The target is a deaminase from Bacteroidaceae, though the sequence used here may represent only one domain of the protein.

Target sequence: MARVQVFAVLSLDGCLSEKKGDACWALRPESYDIGKLFDVADYELTPVYPTSRLAENKSESLFLIEATHDTTDYINGLMRLQLIDEIILYTVPFIAGTGCHLFKANLPTSNWNLVEKKEYNGGILRTIYRKKNIQE

The binder is a 65-residue minibinder that presents two helices to the target.

Starting design: MSPEEELARLRAIYEWFRAFVKPFEELYLKGLVSKAEAEKEADRFLKIQHILKAQIRRASAKVEQ

Structure prediction before any mutation:
């Protein structure tokens, strides 16, 4: 069964980085092990890939999607369908105050296990959460 | 070409591919591409990713030797 990972770089207040300006805190892909996330994944998932095909995929393939302004609606749709298996968060030590939030309103309640954490220079923390089985 | 140079070049090609796909994704999100067209192109994008990912994985393994 296909597995889906979302990775996101979030401010302390849960906002995605803007592309330019003072609100741009994008992390370089050659740093913070981000390139390794892409190397390990079999496919990068994009919003044009139908969620029904993803739900029906019986392979052992690993799909990775980066959370951005352009993907957040698609990702929230995946969350409502309970199709996300792991969430990888890079928290940067910045408060945006306003901006695009990864987690939108009215998501179903769900439980997640912290399975990994790693600190990087500059106050950046990576956490990996795995979806908890509903019956557990 | 060294294993490190090969890996860097392949990653640059992958980043170029990601940038190439972005305009198509934008058209789809604006409703300017039909669902059937989007599904067809999504399949093509996955095939290209599969080829690039296989090469990147091979090059990455050589760097770690």

The binding site runs from a target helix carrying F38, D39 and V40, through a short loop at A41 and D42, along a strand bearing Y43, E44 and T46, and into a loop spanning P47 to P50. The first stretch is rich in acidic side chains, while the far loop is largely hydrophobic. All structures and binding effects described here come from computation, and none has been measured. Each design is compared with the parent, meaning the best design up to that point.

## Design 1: Q49E

In the binder's second helix, Q49 lies against target Y43 and E44 and hydrogen-bonds to the E44 backbone. Replacing it with glutamate has a negative predicted effect, and the model can no longer place the binder reliably. Glutamate has nearly the same shape, but it lacks the amide's hydrogen-bond donor and probably brings an unwelcome charge next to E44.

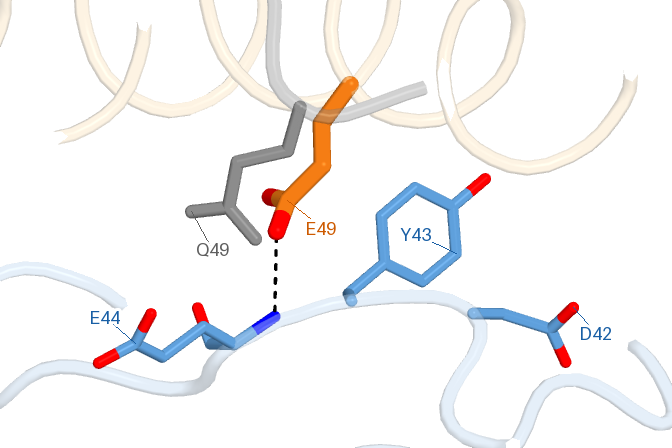
Q49E near target D42, Y43 and E44, with the old side chain in gray, the new one in orange and target residues in blue. Throughout, dashed lines are the polar contacts of just the one model drawn; the discussion ignores those that don't recur across predictions.

## Design 2: H50Q

The next binder residue, H50, only grazes target Y43. With glutamine here, the prediction is essentially unchanged. Q50 rests more fully against Y43, while binder R18 loses contact with target F38. The position seems to tolerate either polar side chain, and the parent keeps its histidine.

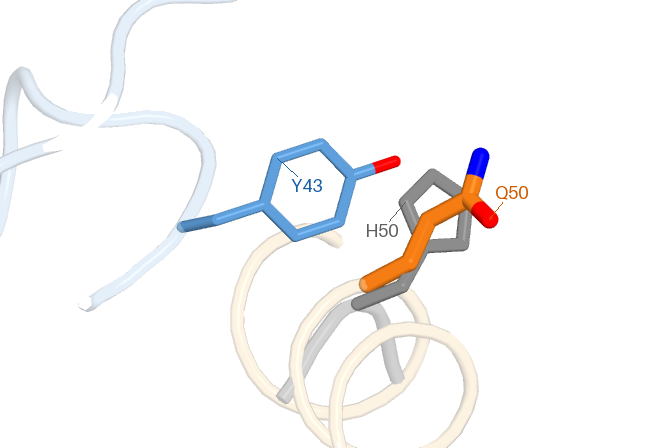
H50Q beside target Y43.

## Design 3: A38D

Binder A38, early in the second helix, makes marginal contact with target V48. The aspartate mutation underperforms in silico, leaving the binding geometry uncertain. A larger, charged group beside a hydrophobic valine may be hard to fit and to keep hydrated.

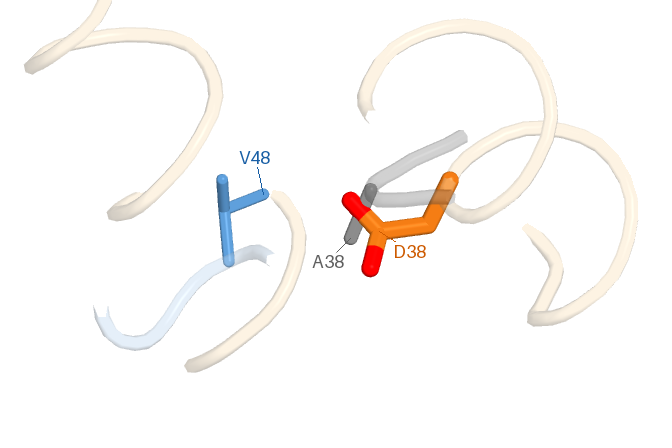
A38D beside target V48.

## Design 4: R57Q

Late in the second helix, binder R57 hydrogen-bonds to the backbone of target D39, V40 and A41 and forms a salt bridge with D42. Glutamine comes out level in the prediction. Q57 keeps only the bond to D39. Elsewhere, binder I56 gains contact with D39, while binder R18 and E25 lose touch with target F38 and V48, respectively. Arginine's full network appears dispensable, but the parent stays as it is.

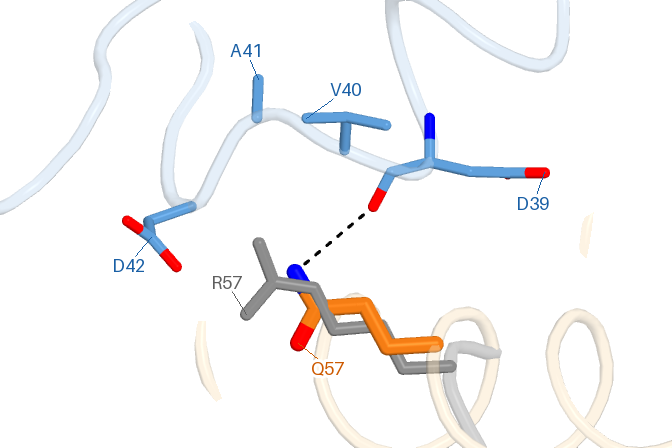
R57Q with target D39, V40, A41 and D42.

## Design 5: Q49L

This mutation puts leucine in place of binder Q49, the residue that touches target Y43 and bonds to the backbone of E44. It is predicted to destabilize the complex, and no dependable binding mode emerges. Leucine adds no charge, so repulsion cannot account for both results at this position. What leucine and glutamate share is the loss of the amide, which points to the backbone hydrogen bond.

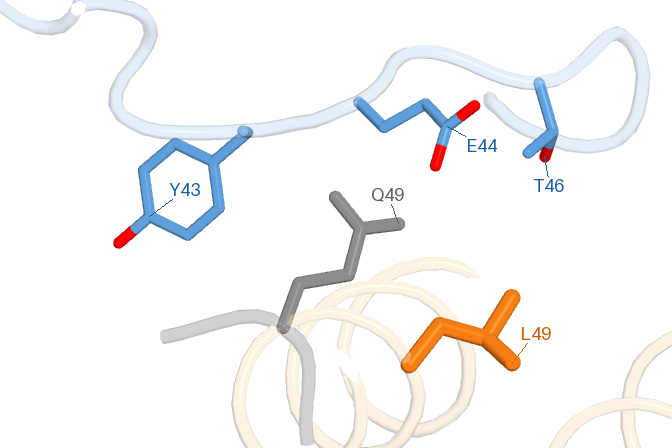
Q49L near target Y43, E44 and T46.

## Design 6: E25M

In the first helix, binder E25 hydrogen-bonds to target T46 and lies against T46 and V48. Methionine outperforms it in silico by a wide margin. M25 gives up T46 and settles against target P47, V48 and D70, and binder L29 also reaches D70. A flexible, nonpolar chain probably suits the proline and valine better than a carboxylate does, and it removes a negative charge from the vicinity of D70. The E25M design becomes the parent.

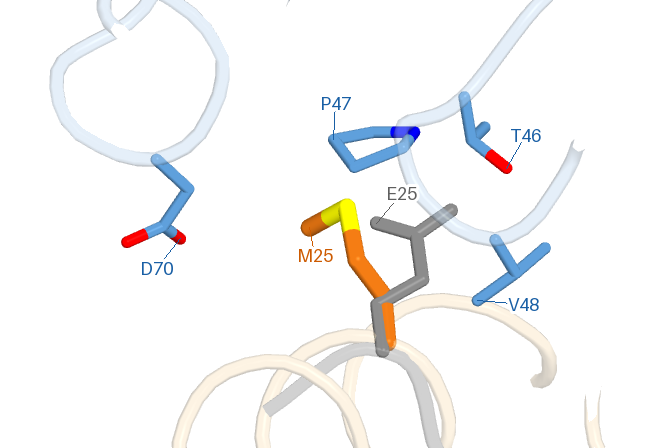
E25M with target T46, P47, V48 and D70.

## Design 7: R57M

Methionine now replaces binder R57, which bonds to the target backbone from D39 to A41 and pairs with D42. The design comes out behind in the prediction. M57 merely brushes D39, V40 and D42. Since neutral glutamine is tolerated, the likely problem is that methionine offers neither a charge nor a hydrogen-bond donor to this polar patch.

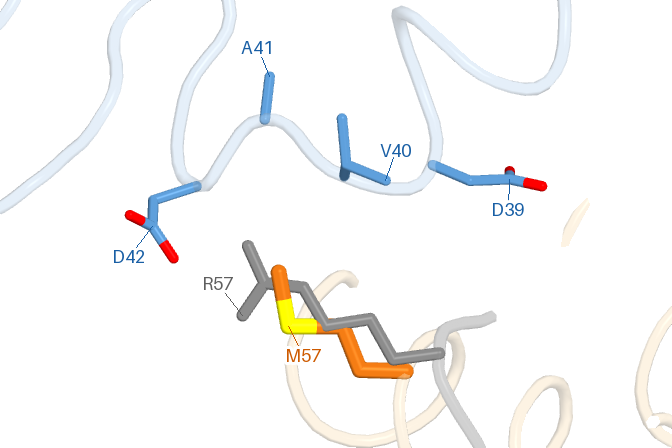
R57M with target D39, V40, A41 and D42.

## Design 8: R18L

From the first helix, binder R18 touches target F38 and E44 and forms salt bridges with E44 and E66. The predicted effect of leucine is strongly negative, and the binder's placement becomes unreliable. A short hydrocarbon chain cannot pair with the glutamates, which may be left partly covered without a counter-charge.

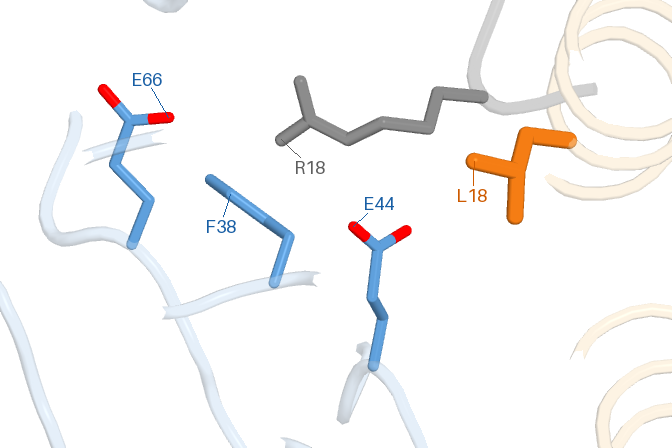
R18L near target F38, E44 and E66.

## Design 9: R18Y

Tyrosine is the next replacement for binder R18, the partner of target E44 and E66. This design also falls far behind in the prediction, with no well-defined arrangement of the complex. Tyrosine offers bulk and a hydroxyl that can donate a hydrogen bond, but these seem to be no substitute for a positive charge at the end of a long, flexible chain.

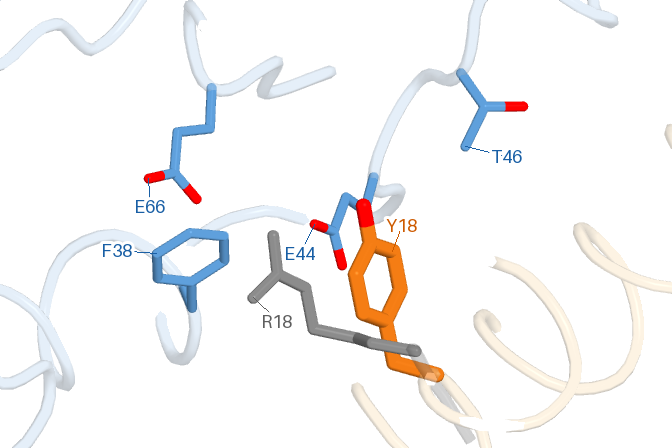
R18Y near target F38, E44, T46 and E66.

## Design 10: K53E

Binder K53, in the second helix, donates a hydrogen bond to the backbone of target F38. Reversing its charge is predicted to destabilize the complex severely, and the model settles on no trustworthy orientation. Glutamate cannot donate to a backbone carbonyl, and it would probably be repelled by target D39, D42 and E44.

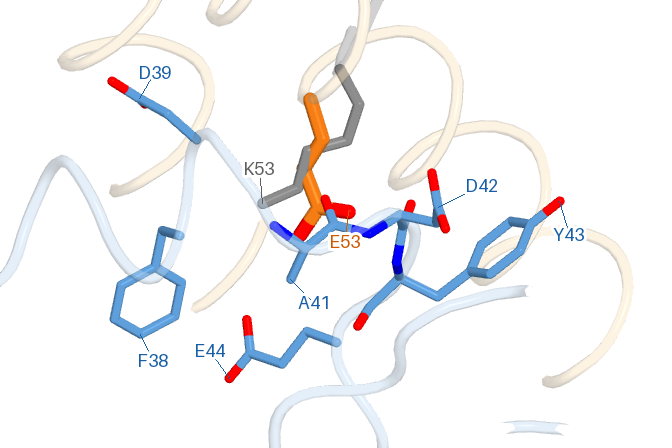
K53E laid onto the earlier design's pose, with target F38, D39, A41, D42, Y43 and E44.

## Design 11: R57K

Lysine replaces binder R57, which engages target D42 and the backbone of D39, V40 and A41. The predicted effect is positive. K57 keeps the D42 salt bridge and the V40 backbone bond and lies against V40, while binder K53 gains contact with target A41. The lost hydrogen bonds show that a longer list of contacts need not mean a better prediction. Perhaps the slimmer lysine supplies the charge while leaving its neighbor more room. R57K joins E25M in the parent.

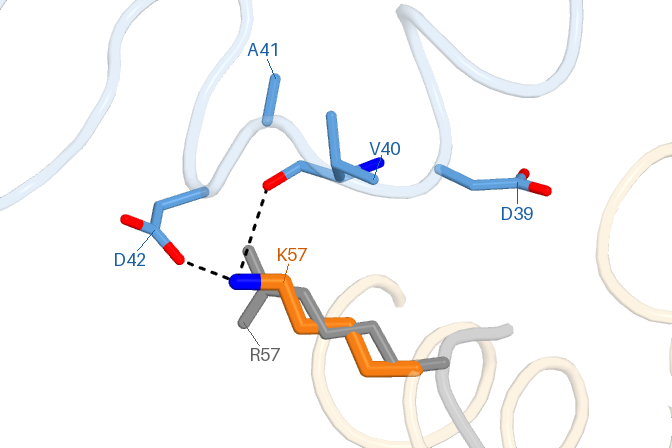
R57K with target D39, V40, A41 and D42.

## Design 12: D43W

Binder D43, in the second helix, forms a salt bridge with the target's R53. With tryptophan here, the design underperforms badly in silico. W43 finds no lasting contact with the target, so an ion pair is lost with nothing in return. The bulky ring may contribute to the penalty too.

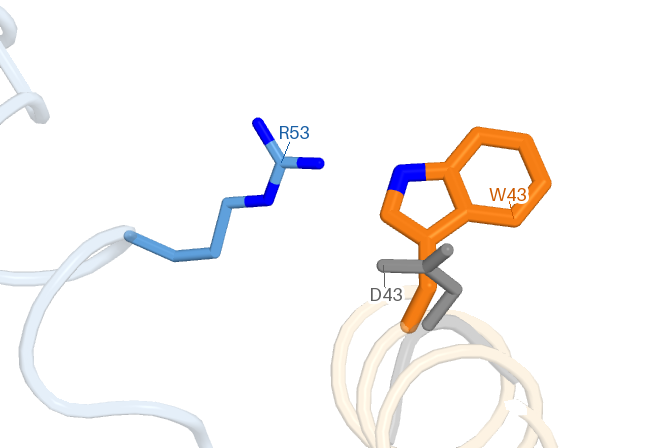
D43W near the target's R53.

## Design 13: F20E

Binder F20 sits in the first helix and has no consistent contact with the target. Changing it to glutamate makes no appreciable difference in the prediction. E20 also stays clear of the target, which likely explains why so drastic a chemical change is tolerated. The mutation is not carried forward.

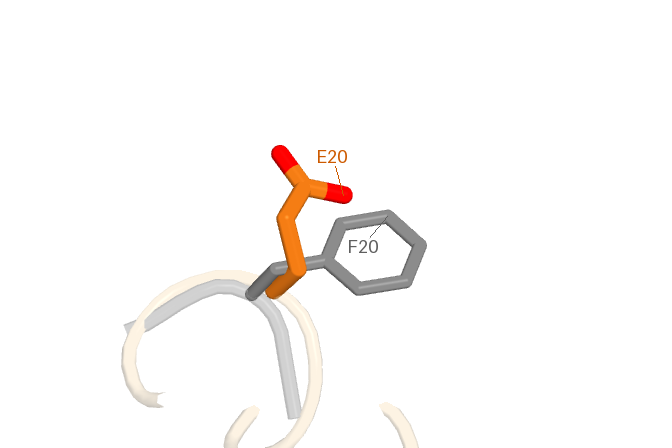
F20E, with no target residue close enough to be drawn.

## Design 14: Q49N

Asparagine shortens binder Q49 by one methylene, at the spot where it meets target Y43 and the E44 backbone. The design comes out far behind in the prediction, and its position on the target is poorly defined. The amide is still present but presumably cannot reach its partner. Together with the glutamate and leucine results, this suggests that the position needs both glutamine's chemistry and its length.

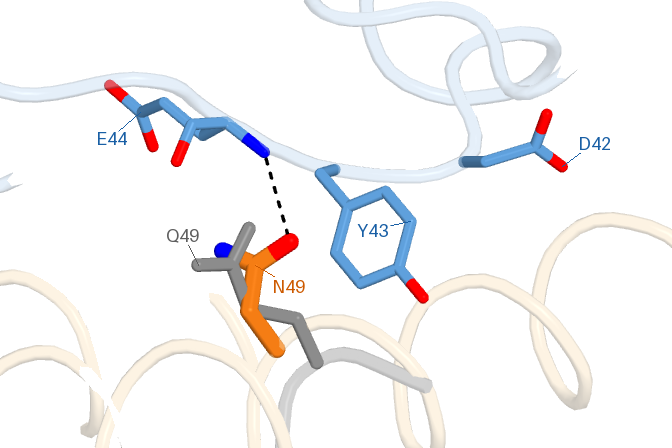
Q49N near target D42, Y43 and E44.

## Design 15: K53R

In the current parent, binder K53 bonds to the backbone of target F38 and touches A41. Arginine is predicted to stabilize the complex. The binder's new R53 hydrogen-bonds to the backbone of both F38 and A41 and lies against D42, plausibly because its broad guanidinium group can span neighboring carbonyls.

Other contacts shift as well. Binder H50 now rests against target Y43 and hydrogen-bonds to it, and binder S60 bonds to target D39. Binder R18 loses its contact with F38, and K57 loses its backbone bond to V40. K53R is added to the parent.

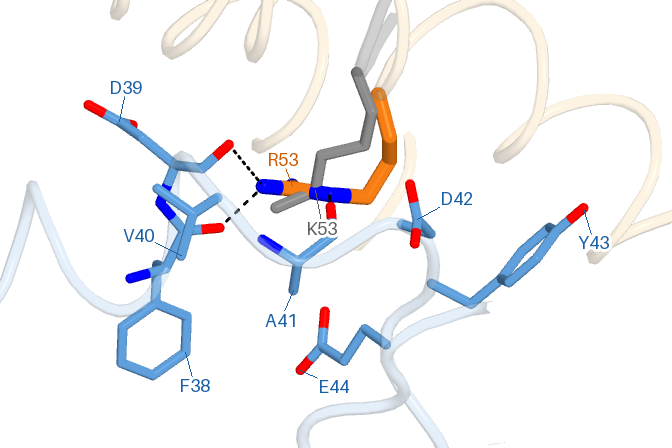
K53R with the target stretch from F38 to E44.

## Design 16: E64Q

Near the binder's C-terminus, E64 forms a salt bridge with target K36. Glutamine has a neutral predicted effect, even though Q64 keeps only a glancing contact with K36. An ion pair at the edge of an interface, where water competes for both charges, may be worth little. The parent retains E64.

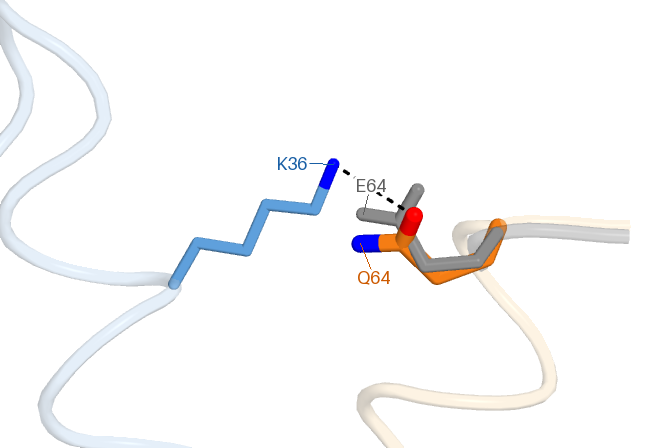
E64Q beside target K36.

## Design 17: F24L

Binder F24, in the first helix, rests against target V48. The leucine design underperforms sharply in silico. L24 makes no sustained target contact, and the losses spread: binder L29 leaves target D70, and binder Q49 no longer lies against target Y43. The aromatic ring probably provides reach that leucine lacks and may help seat the helices.

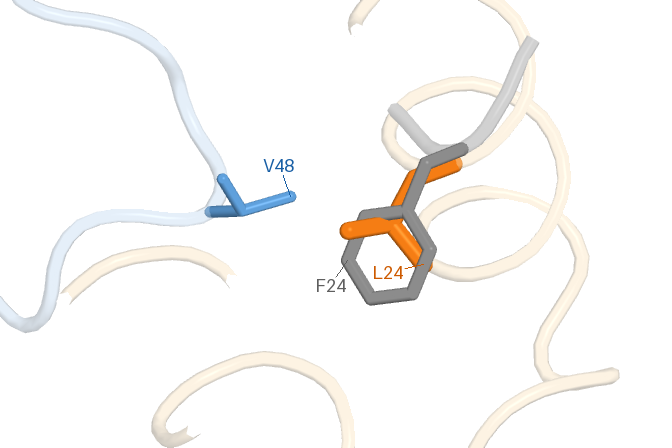
F24L near target V48.

## Design 18: L46V

From the middle of the second helix, binder L46 contacts the rings of target Y43 and Y49. With valine, the predicted effect is negative. V46 touches the same tyrosines, so the contacts alone do not explain the drop. A shorter side chain may fill the space less snugly, and β-branched residues are less favorable in helices.

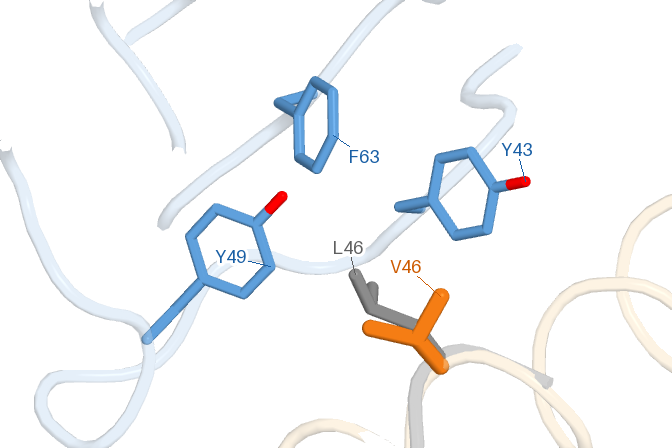
L46V with target Y43, Y49 and F63.

## Design 19: R53V

Valine replaces the binder's R53, which bonds to the backbone of target F38 and A41 and touches D42. The mutation is predicted to destabilize the complex greatly, and the model cannot dock the binder with any certainty. Valine is short and has no side-chain donor. Across lysine, arginine, glutamate and valine, the results suggest a need for a long, positively charged hydrogen-bond donor.

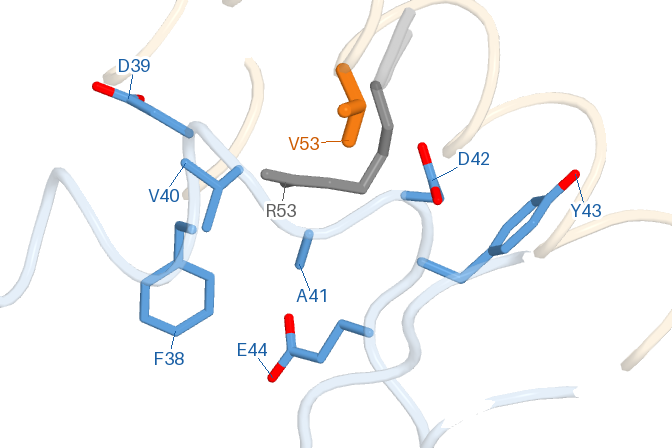
R53V near the target stretch from F38 to E44.

## What the target wants from a binder

The best design overall is E25M/K53R/R57K. It far outperforms the starting design in silico, and its interface is modelled with confidence.

Final design: MSPEEELARLRAIYEWFRAFVKPFMELYLKGLVSKAEAEKEADRFLKIQHILRAQIKRASAKVEQ

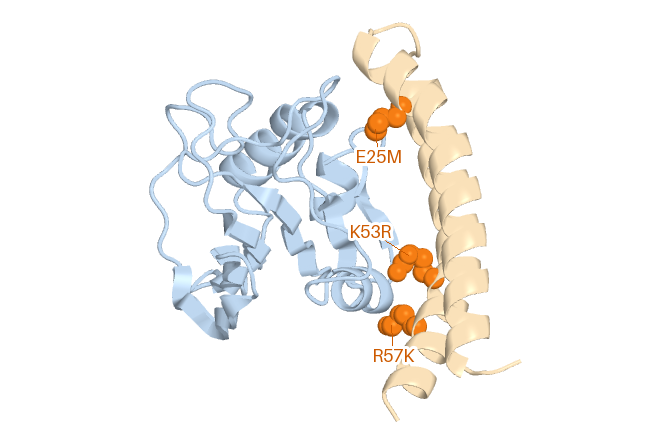
The whole final complex, with the target in pale blue, the binder in pale orange and the side chains that differ from the start as orange spheres.

Along the acidic part of the site, the predictions favor long, positively charged side chains. These are arginine at binder position 18 for target E44 and E66, arginine at 53 for the F38 and A41 backbone, and lysine at 57 for D42. Between them, glutamine at binder position 49 is preferred for reaching the E44 backbone. Aspartate at binder position 43 supplies the opposite charge for the target's R53.

On the hydrophobic part, the predictions favor nonpolar side chains with enough reach. Binder F24 meets target V48, binder M25 covers P47 and V48, and binder L46 lies against Y43 and Y49. Binder positions 20, 50 and 64 tolerate the substitutions tried.

The changes to avoid, according to these predictions, are acids at binder positions 38, 49 and 53, shorter side chains at 24, 46 and 49, and hydrophobic or aromatic replacements for the polar residues at 18, 43, 49, 53 and 57.